A phenylalanine on a helix of the PTS system lactose-specific EIIA component sits at the heart of this binding site, with hydrophobic and acidic side chains around it. That protein is the target, and the binder is a 91-residue minibinder. All structures and outcomes here are computed, and only experiments could confirm them.

Target: MNREEMTLLGFEIVAYAGDARSKLLEALKAAENGDFAKADSLVVEAGSCIAEAHSSQTGMLAREASGEELPYSVTMMHGQDHLMTTILLKDVIHHLIELYKRGAK

Starting binder: VSRSVSEEAIRAAVDELLAILRRHEAEGVPLESAAVAEEVRAKVRELLEERGFSLSDLQAVGMRLSATGSPEGQQAAKVIARFLRRYHESR

Predicted starting complex, target first:
């Protein structure tokens, strides 16, 4: 894998993680407004975007583990930051939506 | 060997792509539809093949679209990212 390829992969991760984060924030807005069906649907859609980005990361980790040298790319580091923070938001989102459900009762 | 384009050209490309997504949205076409994706890809090909944009220039365009945080910007960035990845692999 060369630097250009690594940077393109990093951009793909940024794009998919960014879309997932946008969907998760929209899900919180839907839950705030009491639309829990929409909130749950958006969380599922975000999970699909995260899965795409995470698959790319897993493939890269497997290549490194097999002995391939992976070049440094700032764009890839940025992509990892986006992916990890978005995964954290997804892990927490269930609890936030539950709080809105309790507040609606 | 591709040339870098001006900052104004990058900004114009961002605006052109957003206009595509917003027009489809206004017409009730889902942003994640094949029709939207095809028009975005056609614009990216035009930028790359006719207007002197390099892969690096198009990455800059895509990163700005993603940074808007809007559904149209995120969708455009996703299509561009996949296009550039496949374009690179096909060489």
């Amino acid at each position: 894998m060369n630097r250009e390829e690594m940077t393109l992969l990093g951009f793909e991760i940024v794009a998919y993680a960014g879309d997932a984060r946008s969907k998760l924030l929209e899900a919180l807005k839907a839950a705030e407004n009491g639309d829990f069906a929409k909130a749950d649907s958006l969380v599922v859609e975000a999970g699909s975007c995260i899965a795409e980005a995470h698959s790319s990361q897993t493939g890269m980790l497997a290549r490194e583990a097999s002995g391939e040298e992976l070049p440094y790319s700032v764009t890839m580091m940025h992509g990892q930051d986006h992916l990890m923070t978005t995964i954290l938001l997804k892990d927490v989102i269930h609890h936030l939506i539950e709080l809105y459900k309790r507040g609606a009762k | 060997v591709s040339r870098s384009v001006s900052e104004e050209a990058i900004r114009a490309a961002v605006d052109e792509l957003l206009a595509i997504l917003r027009r489809h949205e206004a017409e009730g076409v889902p942003l994640e539809s094949a029709a939207v994706a095809e028009e975005v890809r056609a614009k990216v090909r035009e930028l790359l093949e006719e207007r002197g944009f390099s892969l690096s220039d198009l990455q800059a365009v895509g990163m700005r679209l993603s940074a808007t945080g809007s559904p149209e910007g995120q969708q455009a960035a996703k299509v561009i990212a996949r296009f550039l990845r496949r374009y690179h692999e096909s060489r």

Binder helices 3 and 4 meet around the phenylalanine, target F11, and helix 4 also offers positive charges to target E12, D19 and E52. Every swap is made in the binder, and each mutant is compared with the template, the best design so far.

Q: What happens with A77→G and A81→L, both in helix 4?

A: The mutant ranks far lower, and no reliable complex is predicted. A77 only grazed target F11 and A15, while A81 rested against target F11 and E12. Leucine may be too bulky there and glycine may loosen the helix, but the effects cannot be separated.

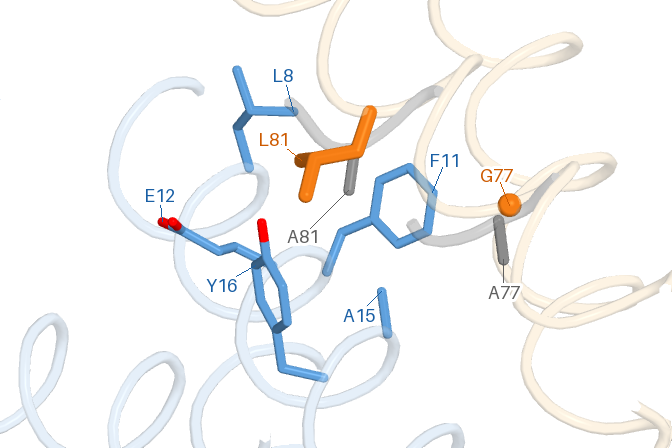
A81→L and A77→G near target F11, E12 and A15, with old side chains gray, new ones orange and target residues blue. In every panel, a dashed line is a polar contact in that particular model; only those that persist from model to model count as bonds in the text.

Q: How do G69→A in a loop and H88→F in helix 4 fare?

A: Computed binding holds about level, so the template stays. Phenylalanine covers target E4, E5 and L8, as histidine did. Position 69 loses its backbone hydrogen bond to target S22, and binder Q74 loses its bond to the backbone of target G18, suggesting that neither is essential.

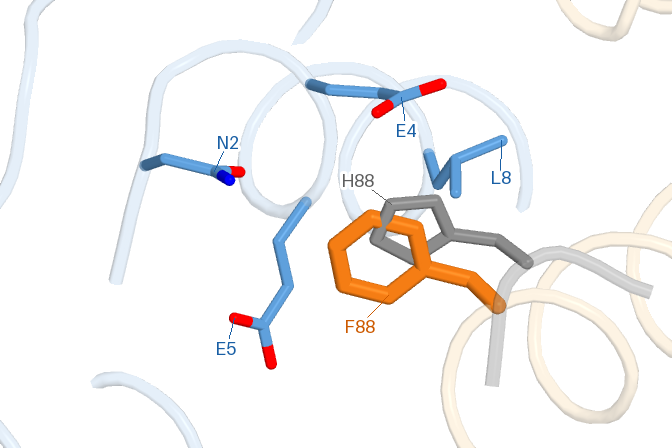
H88→F beside target E4, E5 and L8.

Q: What about S66→M in helix 3 with R82→E in helix 4?

A: Computed binding goes down. Methionine lies against target F11, V14 and A15, where serine made little contact. Position 82 keeps its hydrogen bond to target Y16 but loses its salt bridges to target E12 and E52. Placing an acid near those acids probably outweighs the added packing.

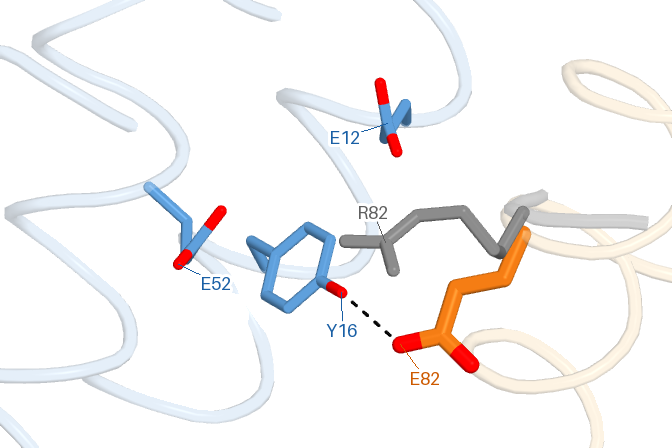
R82→E with target E12, Y16 and E52.

Q: What comes of two leucines in helix 4, A81→L and R82→L?

A: This pair ranks far lower, with no dependable placement on the target. Leucine cannot reproduce the salt bridges or hydrogen bond of R82. Both mutants carrying A81→L lack a reliable complex, which hints at crowding beside target F11 and E12.

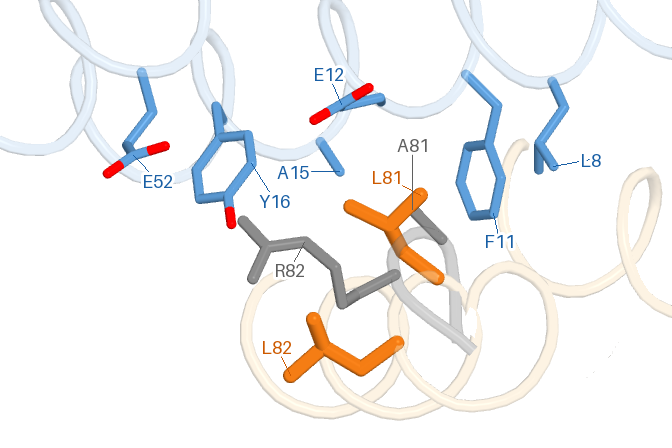
A81→L and R82→L near target F11, E12, Y16 and E52.

Q: Where do L47→M in helix 2 and Q59→V in helix 3 lead?

A: The mutant ranks higher and becomes the template, carrying both swaps forward. Position 47 has no lasting target contact before or after, and position 59 touches target F11 either way. Nonpolar valine may suit that ring better than glutamine, though the contacts do not show which swap helps.

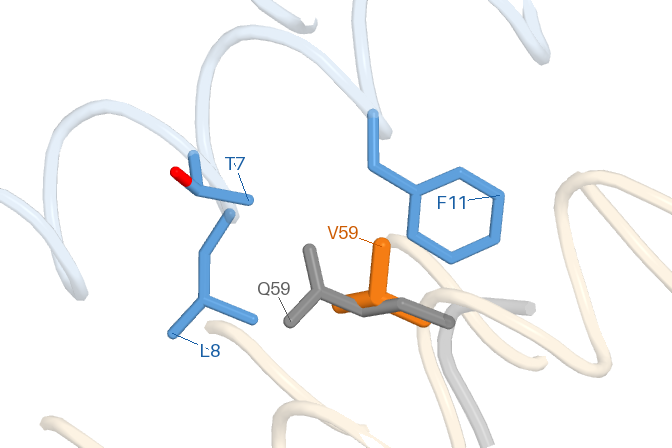
Q59→V beside target T7, L8 and F11.

Q: How does V59→M do alongside K78→H in helix 4?

A: Computed binding goes down sharply. Methionine reaches beyond target F11 to T7 and L8. K78 lay along target A15, Y16 and D19, forming a salt bridge with D19; histidine keeps the Y16 contact but offers D19 only a hydrogen bond. Binder R82 also loses its bridge to target E12, so weaker charge pairing is a plausible cause.

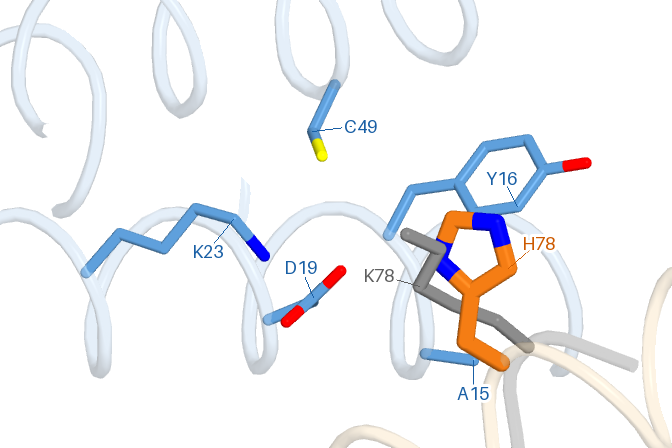
K78→H among target A15, Y16 and D19.

Q: What follows from S66→M with A81→V?

A: The design ranks far lower. Methionine now meets target A15 and G18, valine touches target F11 and E12 as alanine did, and binder E32 loses its salt bridge to target K23. Branched valine may fit poorly in a tight helical position, although S66→M could share the blame.

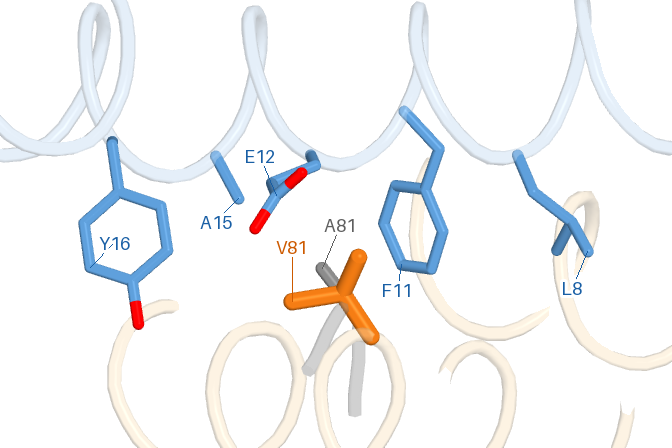
A81→V near target F11, E12 and A15.

Q: And K78→F together with A81→M?

A: Computed binding goes down steeply. Phenylalanine retains contact with target A15 and Y16 but cannot pair with the charge of D19. Methionine extends the contacts of position 81 to target A15 and Y16, while binder R82 loses its bridge to target E12. Extra hydrophobic contact seems a poor exchange for these salt bridges.

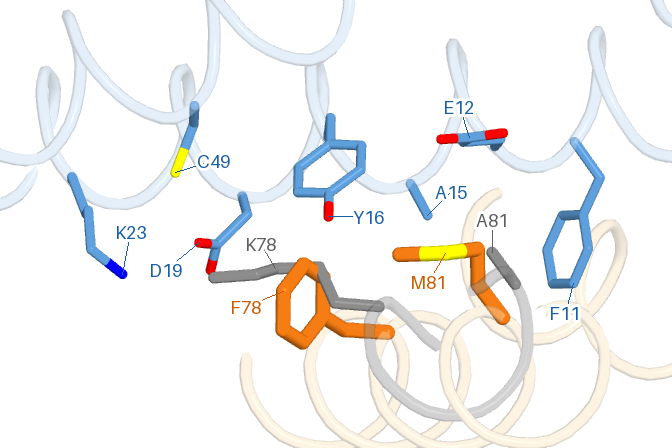
K78→F and A81→M with target F11, E12, Y16 and D19.

Q: What do S56→A in helix 3 and A77→M in helix 4 do?

A: Together they rank lower. Position 56 makes no stable target contact in either form. Methionine presses against target F11, V14 and A15, and binder Q74 shifts its hydrogen bond from the backbone of target G18 to that of A15. The larger side chain may nudge helix 4 out of place.

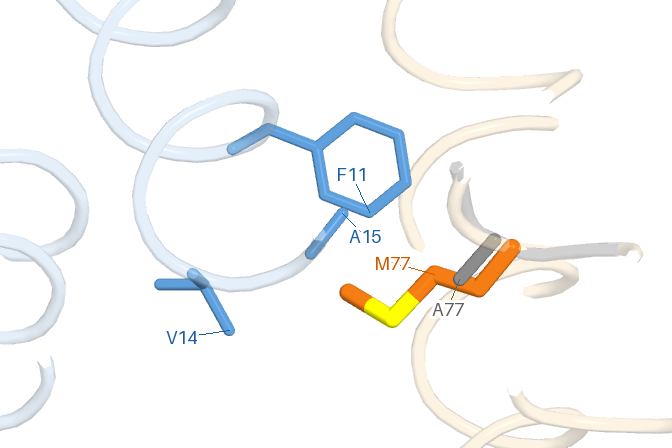
A77→M beside target F11, V14 and A15.

Q: What if R82→E is paired with R91→E at the binder's tail?

A: Computed binding goes down. Position 82 again keeps its hold on target Y16 while giving up the bridges to E12 and E52, and position 91 loses its bridge to target E4. Both mutants with R82→E fit the idea that this acidic surface prefers positive partners.

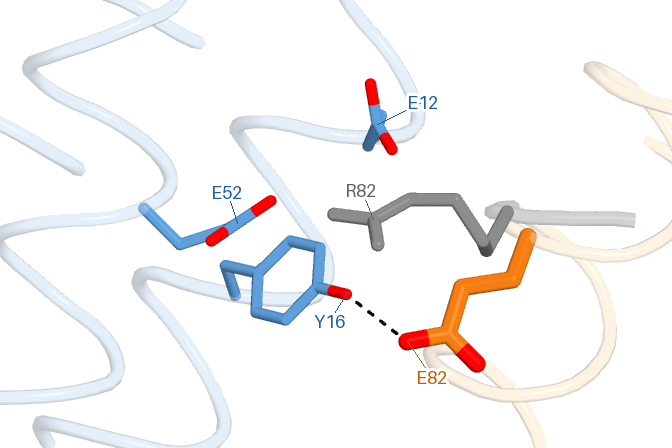
R82→E near target E12, Y16 and E52.

Q: How do V59→I and M63→A, both in helix 3, compare with the template?

A: They rank far lower. Isoleucine keeps target F11 and adds L8. M63 covered target F11 and V14, whereas alanine hardly reaches F11, and binder I80 also loses contact with the ring. Uncovering this hydrophobic patch is the likely cost.

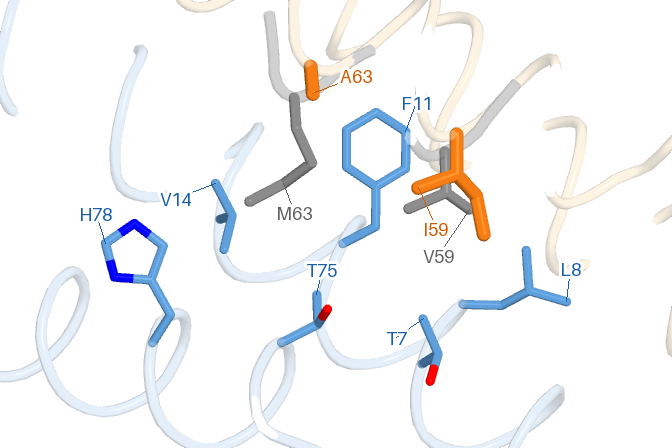
V59→I and M63→A around target L8, F11 and V14.

Q: What results from M63→A with K78→G?

A: Computed binding goes far down, and the complex is too uncertain to read new contacts from. The swaps remove one side chain that covered target F11 and V14 and another that paired with target D19. Glycine may also destabilize helix 4.

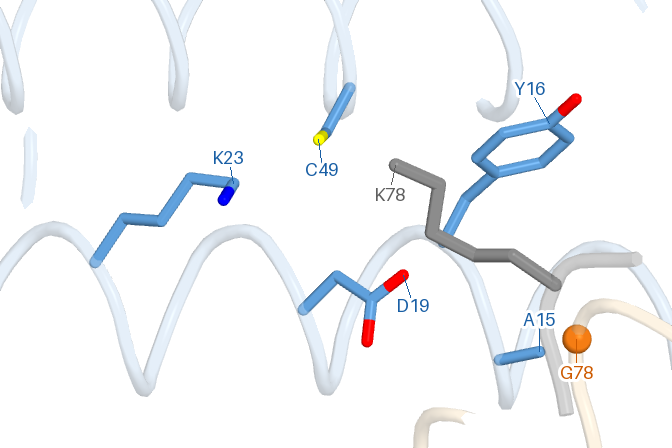
K78→G near target A15, Y16 and D19.

Q: What about K78→R and I80→L in helix 4?

A: The mutant ranks lower. Arginine preserves the salt bridge to target D19 and the contact with Y16, but no longer rests on A15. Leucine meets target F11 as isoleucine did. Lysine's shape may matter as well as its charge, though this pair cannot establish that.

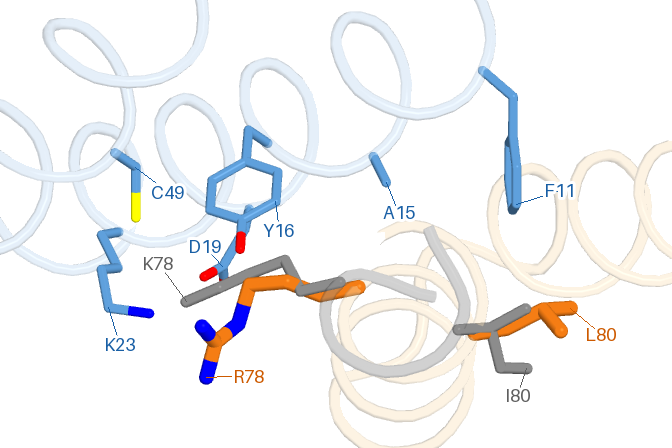
K78→R and I80→L with target F11, A15, Y16 and D19.

Q: How do R3→G in the opening loop and Q74→N in helix 4 fare?

A: Computed binding goes up, and both swaps enter the template. Neither residue at position 3 holds a target contact. Q74 made hydrogen bonds to target S22 and the backbone of G18; asparagine bonds to target S22 and D19. The shorter amide may fit this polar spot more neatly, although a contribution from R3→G remains possible.

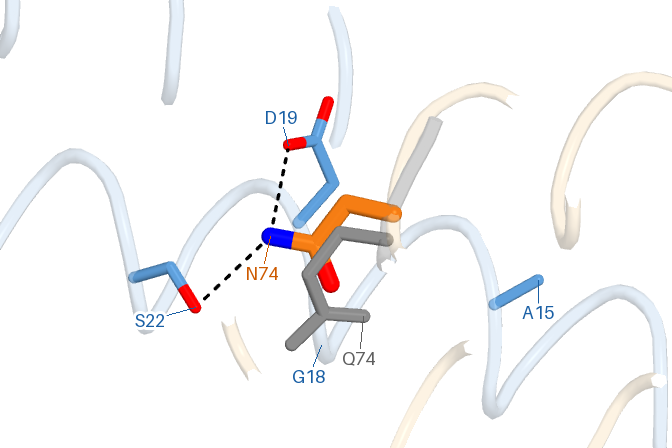
Q74→N beside target G18, D19 and S22.

Q: What happens when S56→A accompanies I80→L?

A: The rank is essentially unchanged, and the template stays. Position 56 still has no regular partner on the target. Leucine maintains the contact with target F11, although binder M63 loses its own contact with that ring.

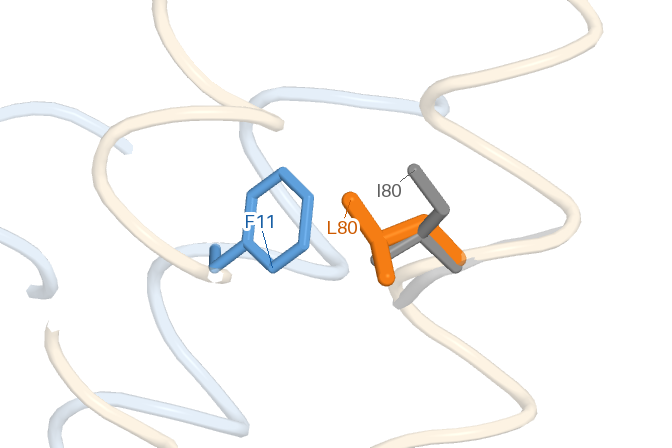
I80→L beside target F11.

Q: And I80→L with E27→R in helix 1?

A: Computed binding is about the same, so neither swap is kept. Position 27 lacks a lasting target contact either way, and leucine again meets target F11. Binder M63 trades target F11 for target H78, while binder V59 gains target T7. Position 80 appears to tolerate leucine, which points to K78→R in the earlier decline, albeit on a different template.

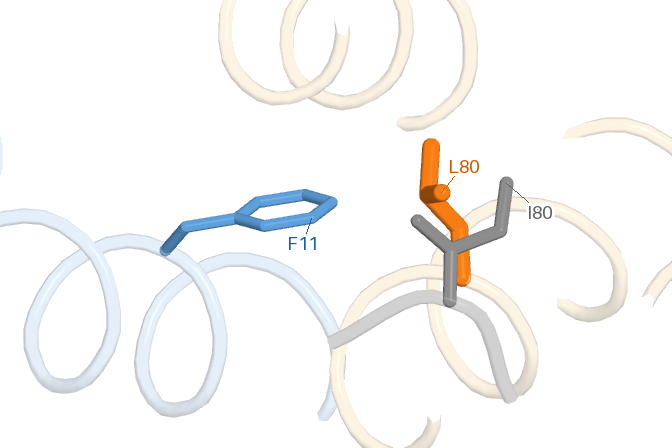
I80→L with the ring of target F11.

The best design overall carries R3→G, L47→M, Q59→V and Q74→N. It ranks far higher than the starting binder, and its interface is predicted with confidence.

Final binder: VSGSVSEEAIRAAVDELLAILRRHEAEGVPLESAAVAEEVRAKVREMLEERGFSLSDLVAVGMRLSATGSPEGNQAAKVIARFLRRYHESR

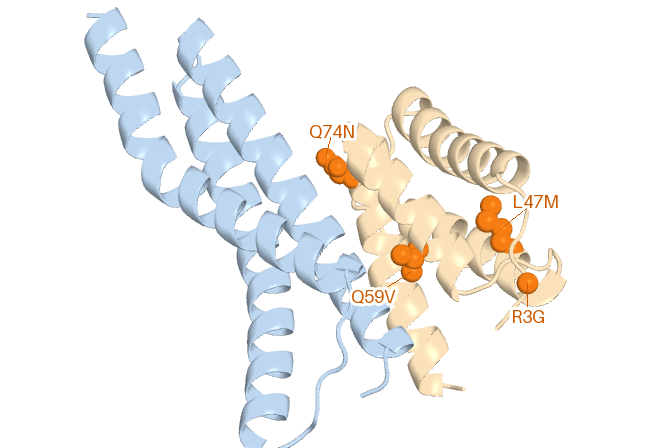
The final complex, with the target pale blue, the binder pale orange and side chains that differ from the start as orange spheres.

The predictions favor a close hydrophobic fit around target F11, built from binder V59, M63, I80 and L84, with leucine apparently acceptable at 80. They favor alanine at binder positions 77 and 81, where helix 4 seems to leave little room. They also favor positive side chains facing the target's acids: binder K78 with target D19, binder R82 with target E12 and E52, binder R85 with target E12, and binder R91 with target E4. A short amide at binder position 74 appears to suit target D19 and S22.

Because the swaps come in pairs, these preferences are inferences, and those for binder L84 and R85 rest on contacts alone. On that evidence, a binder should avoid bulk at 77 or 81, glycine within helix 4, trimming M63 to alanine, replacing K78, and acidic side chains opposite the target's glutamates.